The target is YolD-like protein from Paenibacillus.

Target sequence: MKKLEGGLWESKFILPEHRARMERDLRESQCREKPILDEQQLEEIDKALYYSKRDGAPVTLKLWDPFLDREAKGIVLAVDPQLKRIKLRWSDDDWDWIEMDEILLATT

Starting binder sequence: SREAREREAELRRRYREAAKEAQEAVKRFRKEGGNDLAFLRSFFESERARRILGALREAKRRGLASNRVLEALKQLLFLKRLYEKYFQ

This is the structural model for those sequences.
């Protein structure tokens, strides 16, 4: 249970001892290791991204996260090999950059 | 009708913007390599966070949530559980 002390500034302030414990606990909860993908897995991802871009076809990406894997579904608009990222158009006609090293799986 | 389509388009734009704000908050939380607890607290204690969550939940309830909106809601609710664990 977290205890707040003092007045207005307590909504923005964490006692140092509580902060140290919370940071330690949070670091321990991040013990998930990022999977290492083999060459076949990387080739399958590259292939799915290439065909999505070429054909304008949707792709579903599973993205690495230290807490909770994320999912992105859309159409690849561009691949930037120098910055190692792709541009994905979401279904709402907006887009976002996704780092290639975050991608764990790409399916159609 | 034209009016119904225009109102729906406006709602979808509002929900998209809320999803983008949620995704930026999630990214900000992660970026410092350490999952910024001070930011987590300040964000979820703000009126801005309530507005964003409200919009995302409304989008889902109305059946107007894009896949970005649904994913943003999932990520933000996860962060909200972390906030509750450490500060509630």
């Amino acid at each position: 249970m977290k205890k707040l002390e003092g007045g207005l500034w307590e909504s923005k302030f964490i006692l140092p001892e509580h902060r140290a414990r919370m940071e330690r606990d949070l670091r321990e909860s991040q013990c998930r290791e990022k999977p290492i993908l083999d060459e076949q897995q990387l080739e399958e991802i590259d292939k799915a991204l290439y065909y999505s871009k070429r054909d304008g076809a949707p792709v579903t990406l599973k993205l690495w996260d230290p807490f909770l894997d994320r999912e992105a579904k859309g159409i690849v608009l561009a691949v930037d090999p120098q910055l190692k990222r792709i541009k994905l158009r979401w279904s709402d006609d907006d887009w976002d950059w996704i780092e290639m090293d975050e991608i764990l799986l790409a399916t159609t | 009708s034209r009016e119904a389509r225009e109102r729906e388009a406006e709602l979808r734009r509002r929900y998209r913007e809320a999803a983008k704000e949620a995704q930026e908050a999630v990214k900000r939380f992660r970026k410092e390599g350490g999952n910024d607890l001070a930011f987590l607290r300040s964000f979820f204690e703000s009126e801005r966070a309530r507005r964003i969550l409200g919009a995302l939940r409304e989008a889902k309830r109305r059946g107007l949530a894009s896949n970005r909106v649904l994913e943003a809601l999932k990520q933000l609710l996860f962060l909200k559980r972390l906030y509750e664990k450490y500060f509630q």

All structures and binding effects here are computed rather than measured, so they may be mistaken.

What happens when the starting binder, the first parent sequence, takes the edits Lys20→Thr/Gln75→Leu/Lys85→Ser/Phe87→Leu?

Prediction: The mutant scores below the parent sequence. In the parent, binder Lys20 and Lys85 form salt bridges with target Asp94 and Asp25, while binder Gln75 and Phe87 rest against target Arg70 and Ile14. Removing both positive charges plausibly hurts, but the mutant cannot be placed reliably on the target, and no single edit can be blamed.

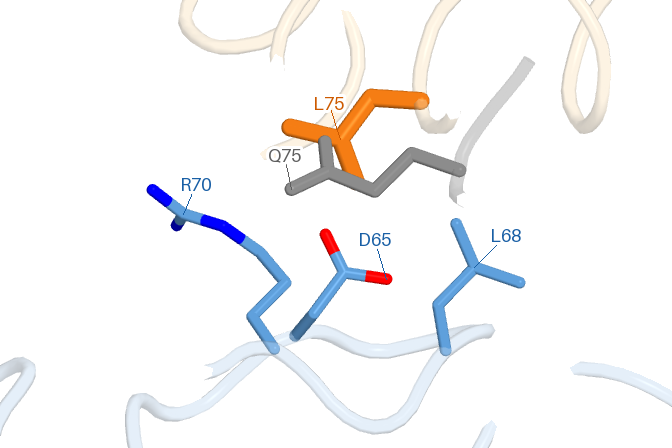
Gln75→Leu near target Asp65, Leu68 and Arg70, with the old side chain gray, the new one orange and target residues blue. Dashes in these pictures mark polar contacts in a single prediction; the description keeps to bonds found in a majority of the models.

How does Lys20→Tyr fare by itself, in the binder's first helix?

Prediction: Computed binding goes down. Tyrosine has no positive charge to replace the lysine's salt bridge with target Asp94. No dependable bound structure emerges, so the importance of that charge pair is an inference.

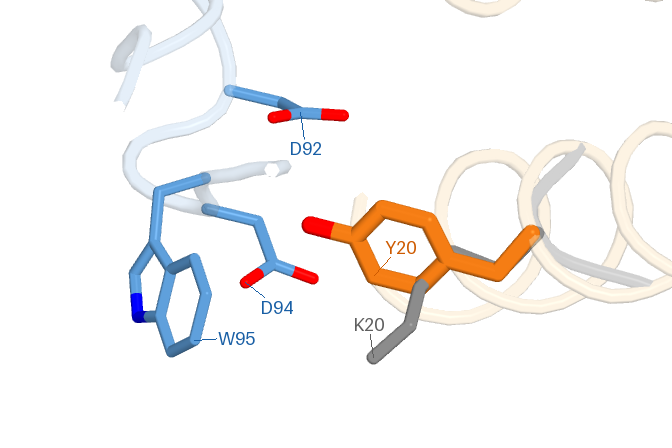
Lys20→Tyr laid onto the parent's pose, near target Asp92, Asp94 and Trp95.

What does Arg41→Lys do in the second helix?

Prediction: Predicted binding is essentially unchanged, and the parent sequence stays. Binder Arg41 donates a hydrogen bond to the backbone of target Ser11, whereas lysine finds no lasting partner. That bond appears to contribute little.

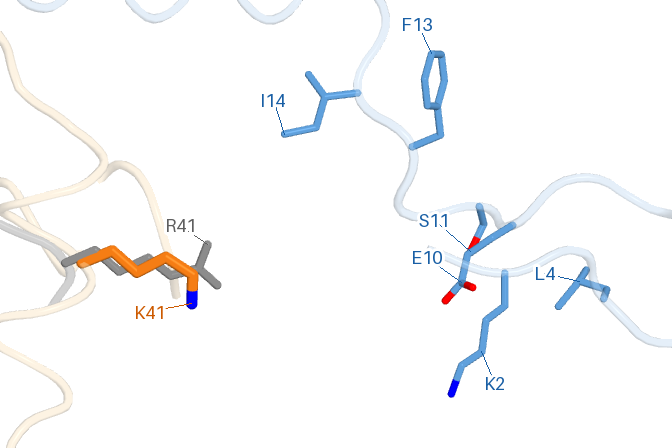
Arg41→Lys near target Glu10, Ser11, Phe13 and Ile14.

Back in the first helix, what follows from Arg30→Gln?

Prediction: Predicted affinity decreases. Binder Arg30 lies against target Asp65 and forms a salt bridge with it, despite the like charge of target Arg70 nearby. Neutral glutamine cannot supply that bridge, a likely cost, although the mutant's placement is uncertain.

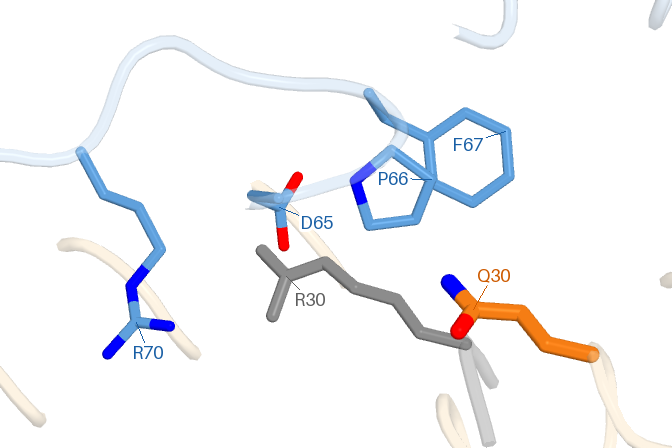
Arg30→Gln near target Asp65, Pro66, Phe67 and Arg70.

And what about Arg30→Asp?

Prediction: Predicted affinity is lower than the parent's. Aspartate could in principle attract target Arg70, but it would also face the negative target Asp65. There is no trustworthy pose to inspect, yet both replacements suggest that pairing with target Asp65 matters more than avoiding the neighboring arginine.

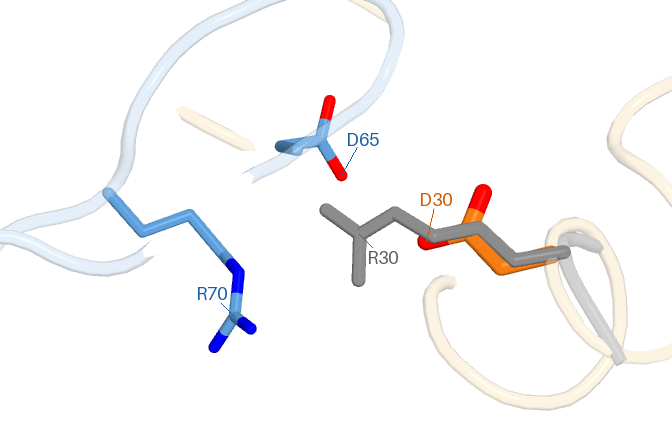
Arg30→Asp superimposed on the parent's pose, beside target Asp65 and Arg70.

Where does Ser42→Ile, in the second helix, rank?

Prediction: It scores about level with the parent sequence and is not kept. Neither side chain holds a steady contact with the target. The hydrogen bond from binder Arg41 to target Ser11 disappears, again without evident cost.

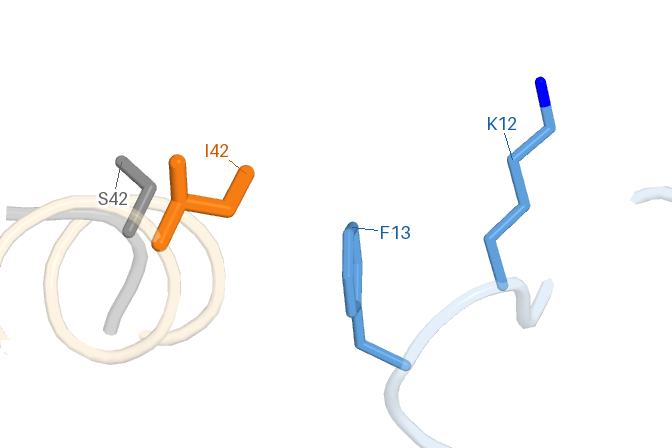
Ser42→Ile near target Lys12 and Phe13.

What is the combined effect of Lys20→Tyr/Arg68→Ile/Glu71→Lys/Phe87→Met?

Prediction: Predicted binding is reduced. In the parent's fourth helix, Arg68 lies against target Trp90 and pairs with target Asp92 and Asp94, while binder Glu71 hydrogen-bonds to the backbone of target Glu71. Isoleucine cannot make those salt bridges. However, the mutant has no reliable pose, and Lys20→Tyr is unfavorable alone, so the other edits cannot be judged.

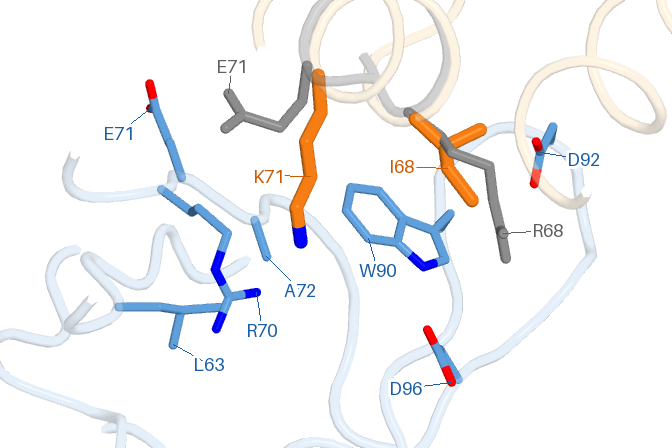
Arg68→Ile/Glu71→Lys laid onto the parent's pose, near target Arg70, Glu71, Trp90, Asp92 and Asp96.

How does the binder respond to Lys replacing Arg in the first helix, with Arg16→Lys?

Prediction: Computed binding goes up, and this mutant becomes the parent sequence. Arginine touches target Asp92 and Asp94, while lysine touches only Asp94, keeping a positive charge beside this acidic patch. Binder Arg41 also loses its bond to target Ser11. These contacts do not explain the gain.

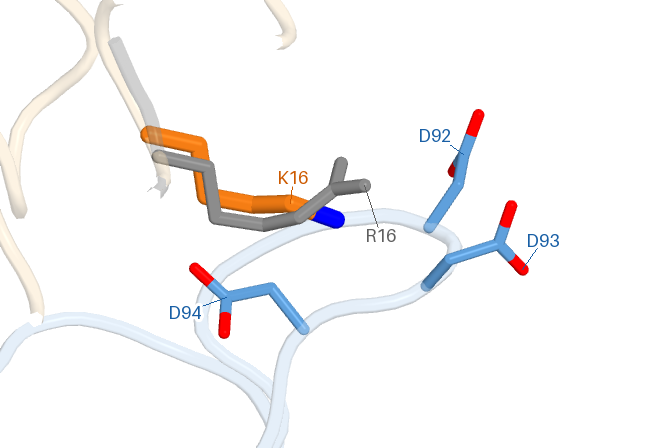
Arg16→Lys beside target Asp92, Asp93 and Asp94.

What comes of Phe78→Val in the fourth helix?

Prediction: The mutant scores below the parent sequence. The phenylalanine ring spans target Phe67 and Leu68, a hydrophobic pair in a loop, but valine reaches only Leu68. Binder Gln75 replaces binder Lys74 against that leucine, and binder Tyr86 loses a hydrogen bond to target Asp25. The smaller side chain probably covers the loop less well.

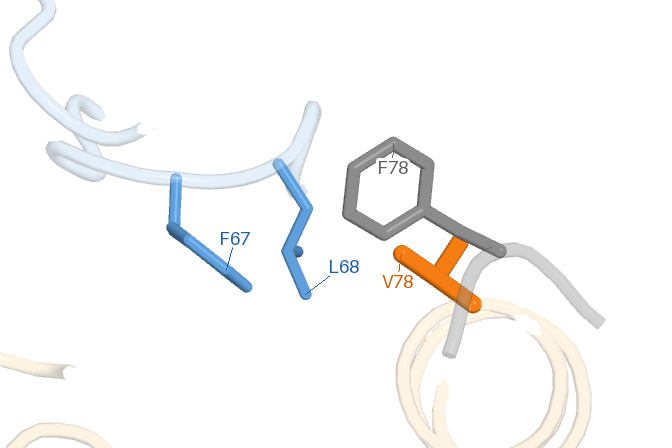
Phe78→Val beside target Phe67 and Leu68.

At the start of the second helix, what does Asp36→Ala bring?

Prediction: Predicted affinity increases, and the edit joins the parent sequence. The aspartate has no stable target contact, and alanine only grazes target Glu23 and Leu26. Next door, the backbone of binder Leu37 gains a hydrogen bond to target Glu23. Removing a negative charge may let that glutamate approach the free backbone NH groups at the helix's start.

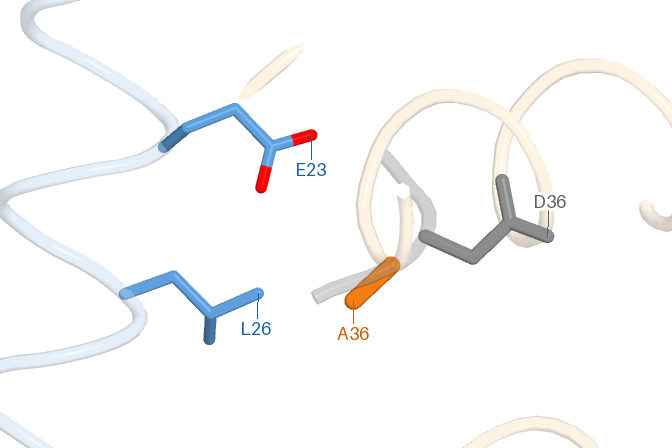
Asp36→Ala near target Glu23 and Leu26.

How does Lys16→Arg/Gly33→Glu/Arg41→Gln/Asn67→Ser compare with this parent?

Prediction: Predicted binding is greatly improved, and all four edits are carried forward. The restored binder Arg16 touches target Asp94, as lysine does. Binder Glu33 and Gln41 make no persistent contacts, giving up a light touch on target Glu23 and hydrogen bonds to target Ser11 and Lys12. Binder Ser67 hydrogen-bonds to the backbone of target Lys73, where the parent's asparagine rests against target Lys73 and Trp90. The backbone of binder Ala38 also gains a bond to target Glu23. These hydrogen bonds may help, but the gain belongs to the edits as a group.

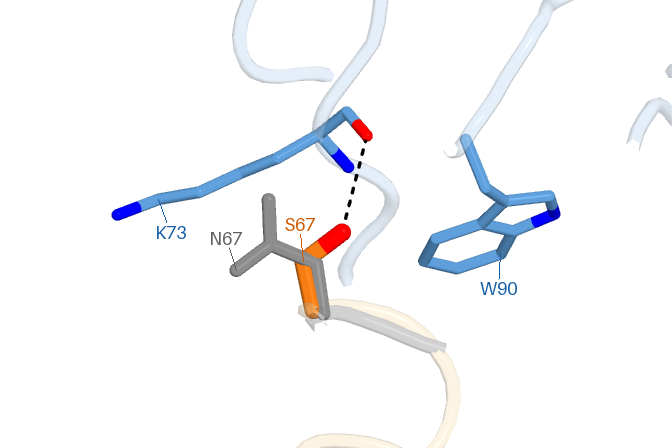
Asn67→Ser beside target Lys73 and Trp90.

What results from Ala36→Leu/Gln75→Phe/Phe78→Tyr/Leu82→Ile?

Prediction: Computed binding goes down sharply. Binder Leu36 spreads over target Glu23, Leu26, Arg27 and Phe67, and binder Phe75 reaches beyond target Leu68 to Asp65 and Arg70. Binder Tyr78 adds a hydrogen bond to target Gln30, and binder Ile82 adds contact with target Phe67. Yet the bonds from binder Ala38 and Ser67 to target Glu23 and Lys73 vanish. The added bulk may disturb the fit more than the extra contact helps it.

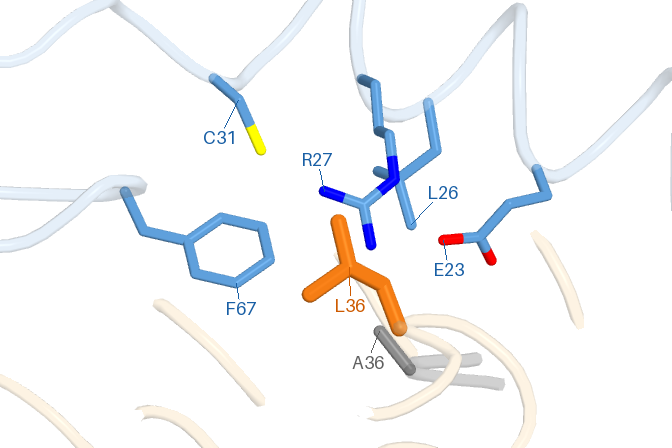
Ala36→Leu among target Glu23, Leu26, Arg27 and Phe67.

Where does Arg16→Lys/Glu33→Arg/Asn35→Gly/Ser67→Gln land?

Prediction: It scores far below the parent sequence. Binder Lys16 gains a salt bridge to target Asp93, while the binder's loop residues Arg33 and Gly35 only brush the target. Binder Gln67 touches target Lys73 without serine's hydrogen bond, and binder Ala38 and Lys74 lose their bonds to target Glu23 and Asp69. Since Arg16→Lys is favorable alone in an earlier parent, the other edits are likelier causes.

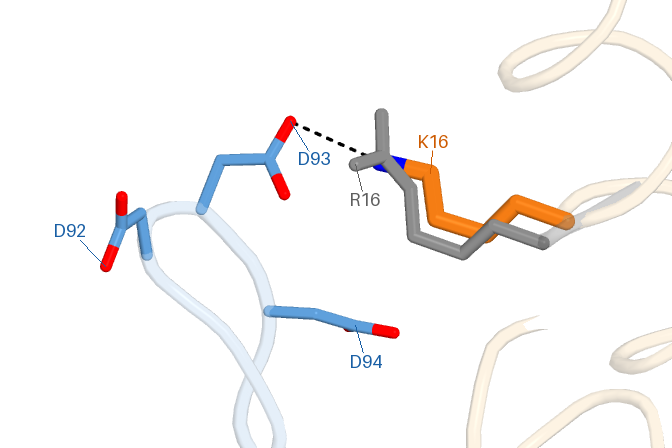
Arg16→Lys with target Asp92, Asp93 and Asp94.

What does the single edit Glu71→Trp do in the fourth helix?

Prediction: Predicted affinity is much lower. Binder Glu71 contacts target Trp90 and hydrogen-bonds to the strand backbone at target Glu71, despite the two glutamates' like charges. Tryptophan instead lies against target Asp65, Leu68 and Arg70. The binder shifts, and its Phe29 and Arg30 lose contact with target Phe67 and Pro66. The glutamate seems to help hold the binder in register.

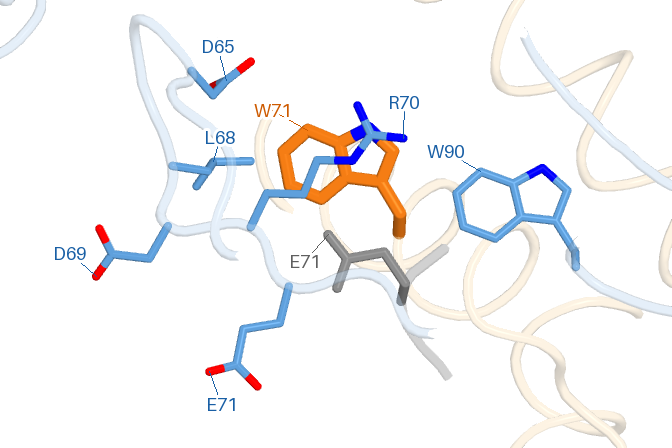
Binder Glu71→Trp near target Asp65, Leu68, Arg70, Glu71 and Trp90.

How does Val26→Phe/Arg30→Lys/Ala36→Ile/Tyr86→Glu perform?

Prediction: Predicted binding is reduced. Binder Phe26 and Ile36 add packing, and binder Lys30 keeps the salt bridge to target Asp65. However, binder Tyr86 lies along the target helix at Met22, Asp25 and Leu26, whereas glutamate scarcely reaches Met22. Trading that ring for a negative charge near target Asp25 is a plausible cost, though it is not tested alone.

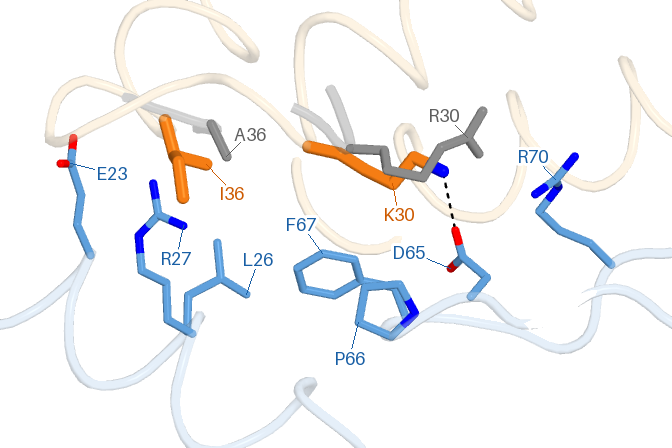
Arg30→Lys/Ala36→Ile near target Glu23, Arg27, Asp65, Phe67 and Arg70.

What is the outcome of Val26→Trp/Asn35→Tyr/Glu71→Tyr/Phe78→Leu?

Prediction: Predicted affinity decreases steeply. Binder Trp26 meets target Phe67, binder Tyr35 stays peripheral, and binder Leu78 still covers target Phe67 and Leu68. Binder Tyr71 leans on target Arg70 and gives up the bond to the target strand, and the pose moves. This resembles Glu71→Trp, suggesting that a large ring fits poorly there, although the other edits may contribute.

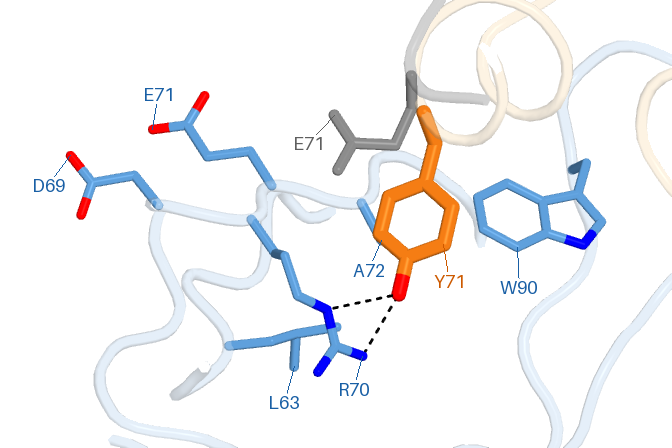
Binder Glu71→Tyr near target Arg70, Glu71 and Trp90.

What happens with Ala36→Asn/Leu37→Met/Glu71→Arg/Phe78→Tyr?

Prediction: The mutant scores far below the parent sequence. In the parent, binder Leu37 nestles against target Met22, Glu23 and Leu26, and its backbone joins that of binder Ala36 in bonding to target Glu23. The edits alter this site along with the residues facing the target's strand and hydrophobic loop. Without a credible bound structure, the cause remains open.

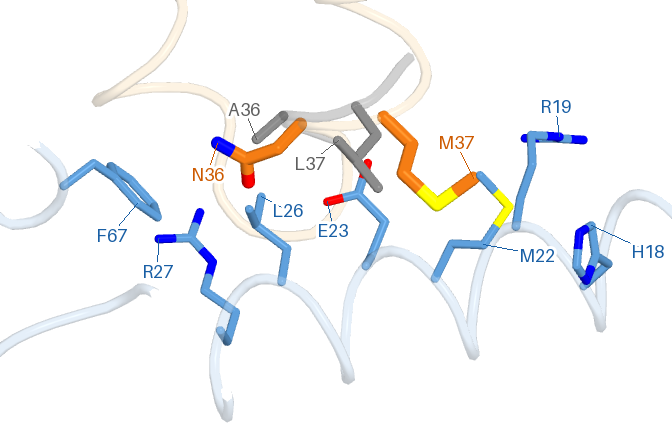
Ala36→Asn/Leu37→Met laid onto the parent's pose, near target Met22, Glu23, Leu26 and Arg27.

How does Gly34→Arg/Asn35→His/Ser66→Met/Arg68→Met turn out?

Prediction: Predicted binding is strongly reduced. The three edited binder loop positions only skim the target, before and after. Binder Met68 retains contact with target Trp90 but lacks arginine's salt bridges to target Asp94 and Asp96. Binder Ser67 switches its hydrogen bonding from target Lys73 to Ser91, and binder Arg16 leaves target Asp94. The missing charge is a reasonable explanation, though no mutant isolates it.

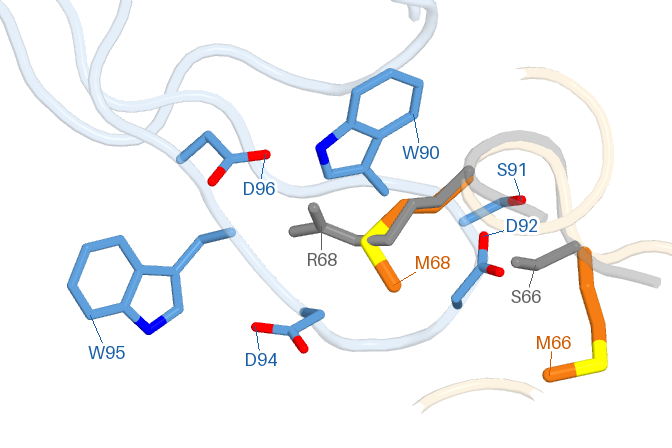
Ser66→Met/Arg68→Met near target Trp90, Ser91, Asp92, Asp94 and Asp96.

The best design overall differs from the start by Gly33→Glu/Asp36→Ala/Arg41→Gln/Asn67→Ser. Its predicted affinity is far higher, and its interface is modelled with confidence.

Final binder sequence: SREAREREAELRRRYREAAKEAQEAVKRFRKEEGNALAFLQSFFESERARRILGALREAKRRGLASSRVLEALKQLLFLKRLYEKYFQ

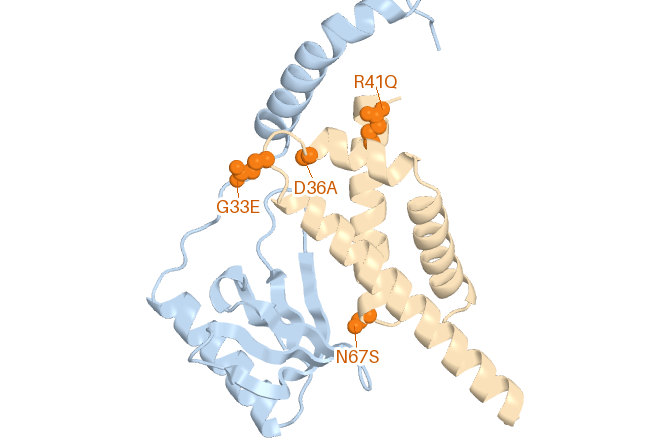
The final complex, with the target pale blue, the binder pale orange and side chains that differ from the start shown as orange spheres.

The predictions favor positive side chains facing the target's aspartates: binder Lys20 at target Asp94, binder Arg30 at target Asp65, and binder Arg68 at target Asp94 and Asp96. Single edits support the first two. At binder position 16, lysine scores above arginine when tested alone, though the best design has arginine.

They also favor hydrophobic cover, with binder Phe29 and Phe78 on the target's Phe67–Leu68 loop and binder Leu37, Tyr86 and Phe87 on the target helix bearing Met22 and Leu26. Hydrogen bonds appear to set the alignment. A small, neutral Ala36 suits the spot where the binder's backbone meets target Glu23, while binder Ser67, Glu71 and Lys74 bond to the target backbone at Lys73, Glu71 and Asp69. Binder positions 41 and 42 tolerate the changes tried.

The predictions argue against removing the positive charge at binder position 20 or 30, keeping aspartate at 36, placing a large aromatic ring at 71, or shrinking Phe78 to valine. Combined edits suggest, less firmly, avoiding the loss of binder Arg68 or Tyr86, and avoiding bulk that adds contact at the expense of the backbone hydrogen bonds.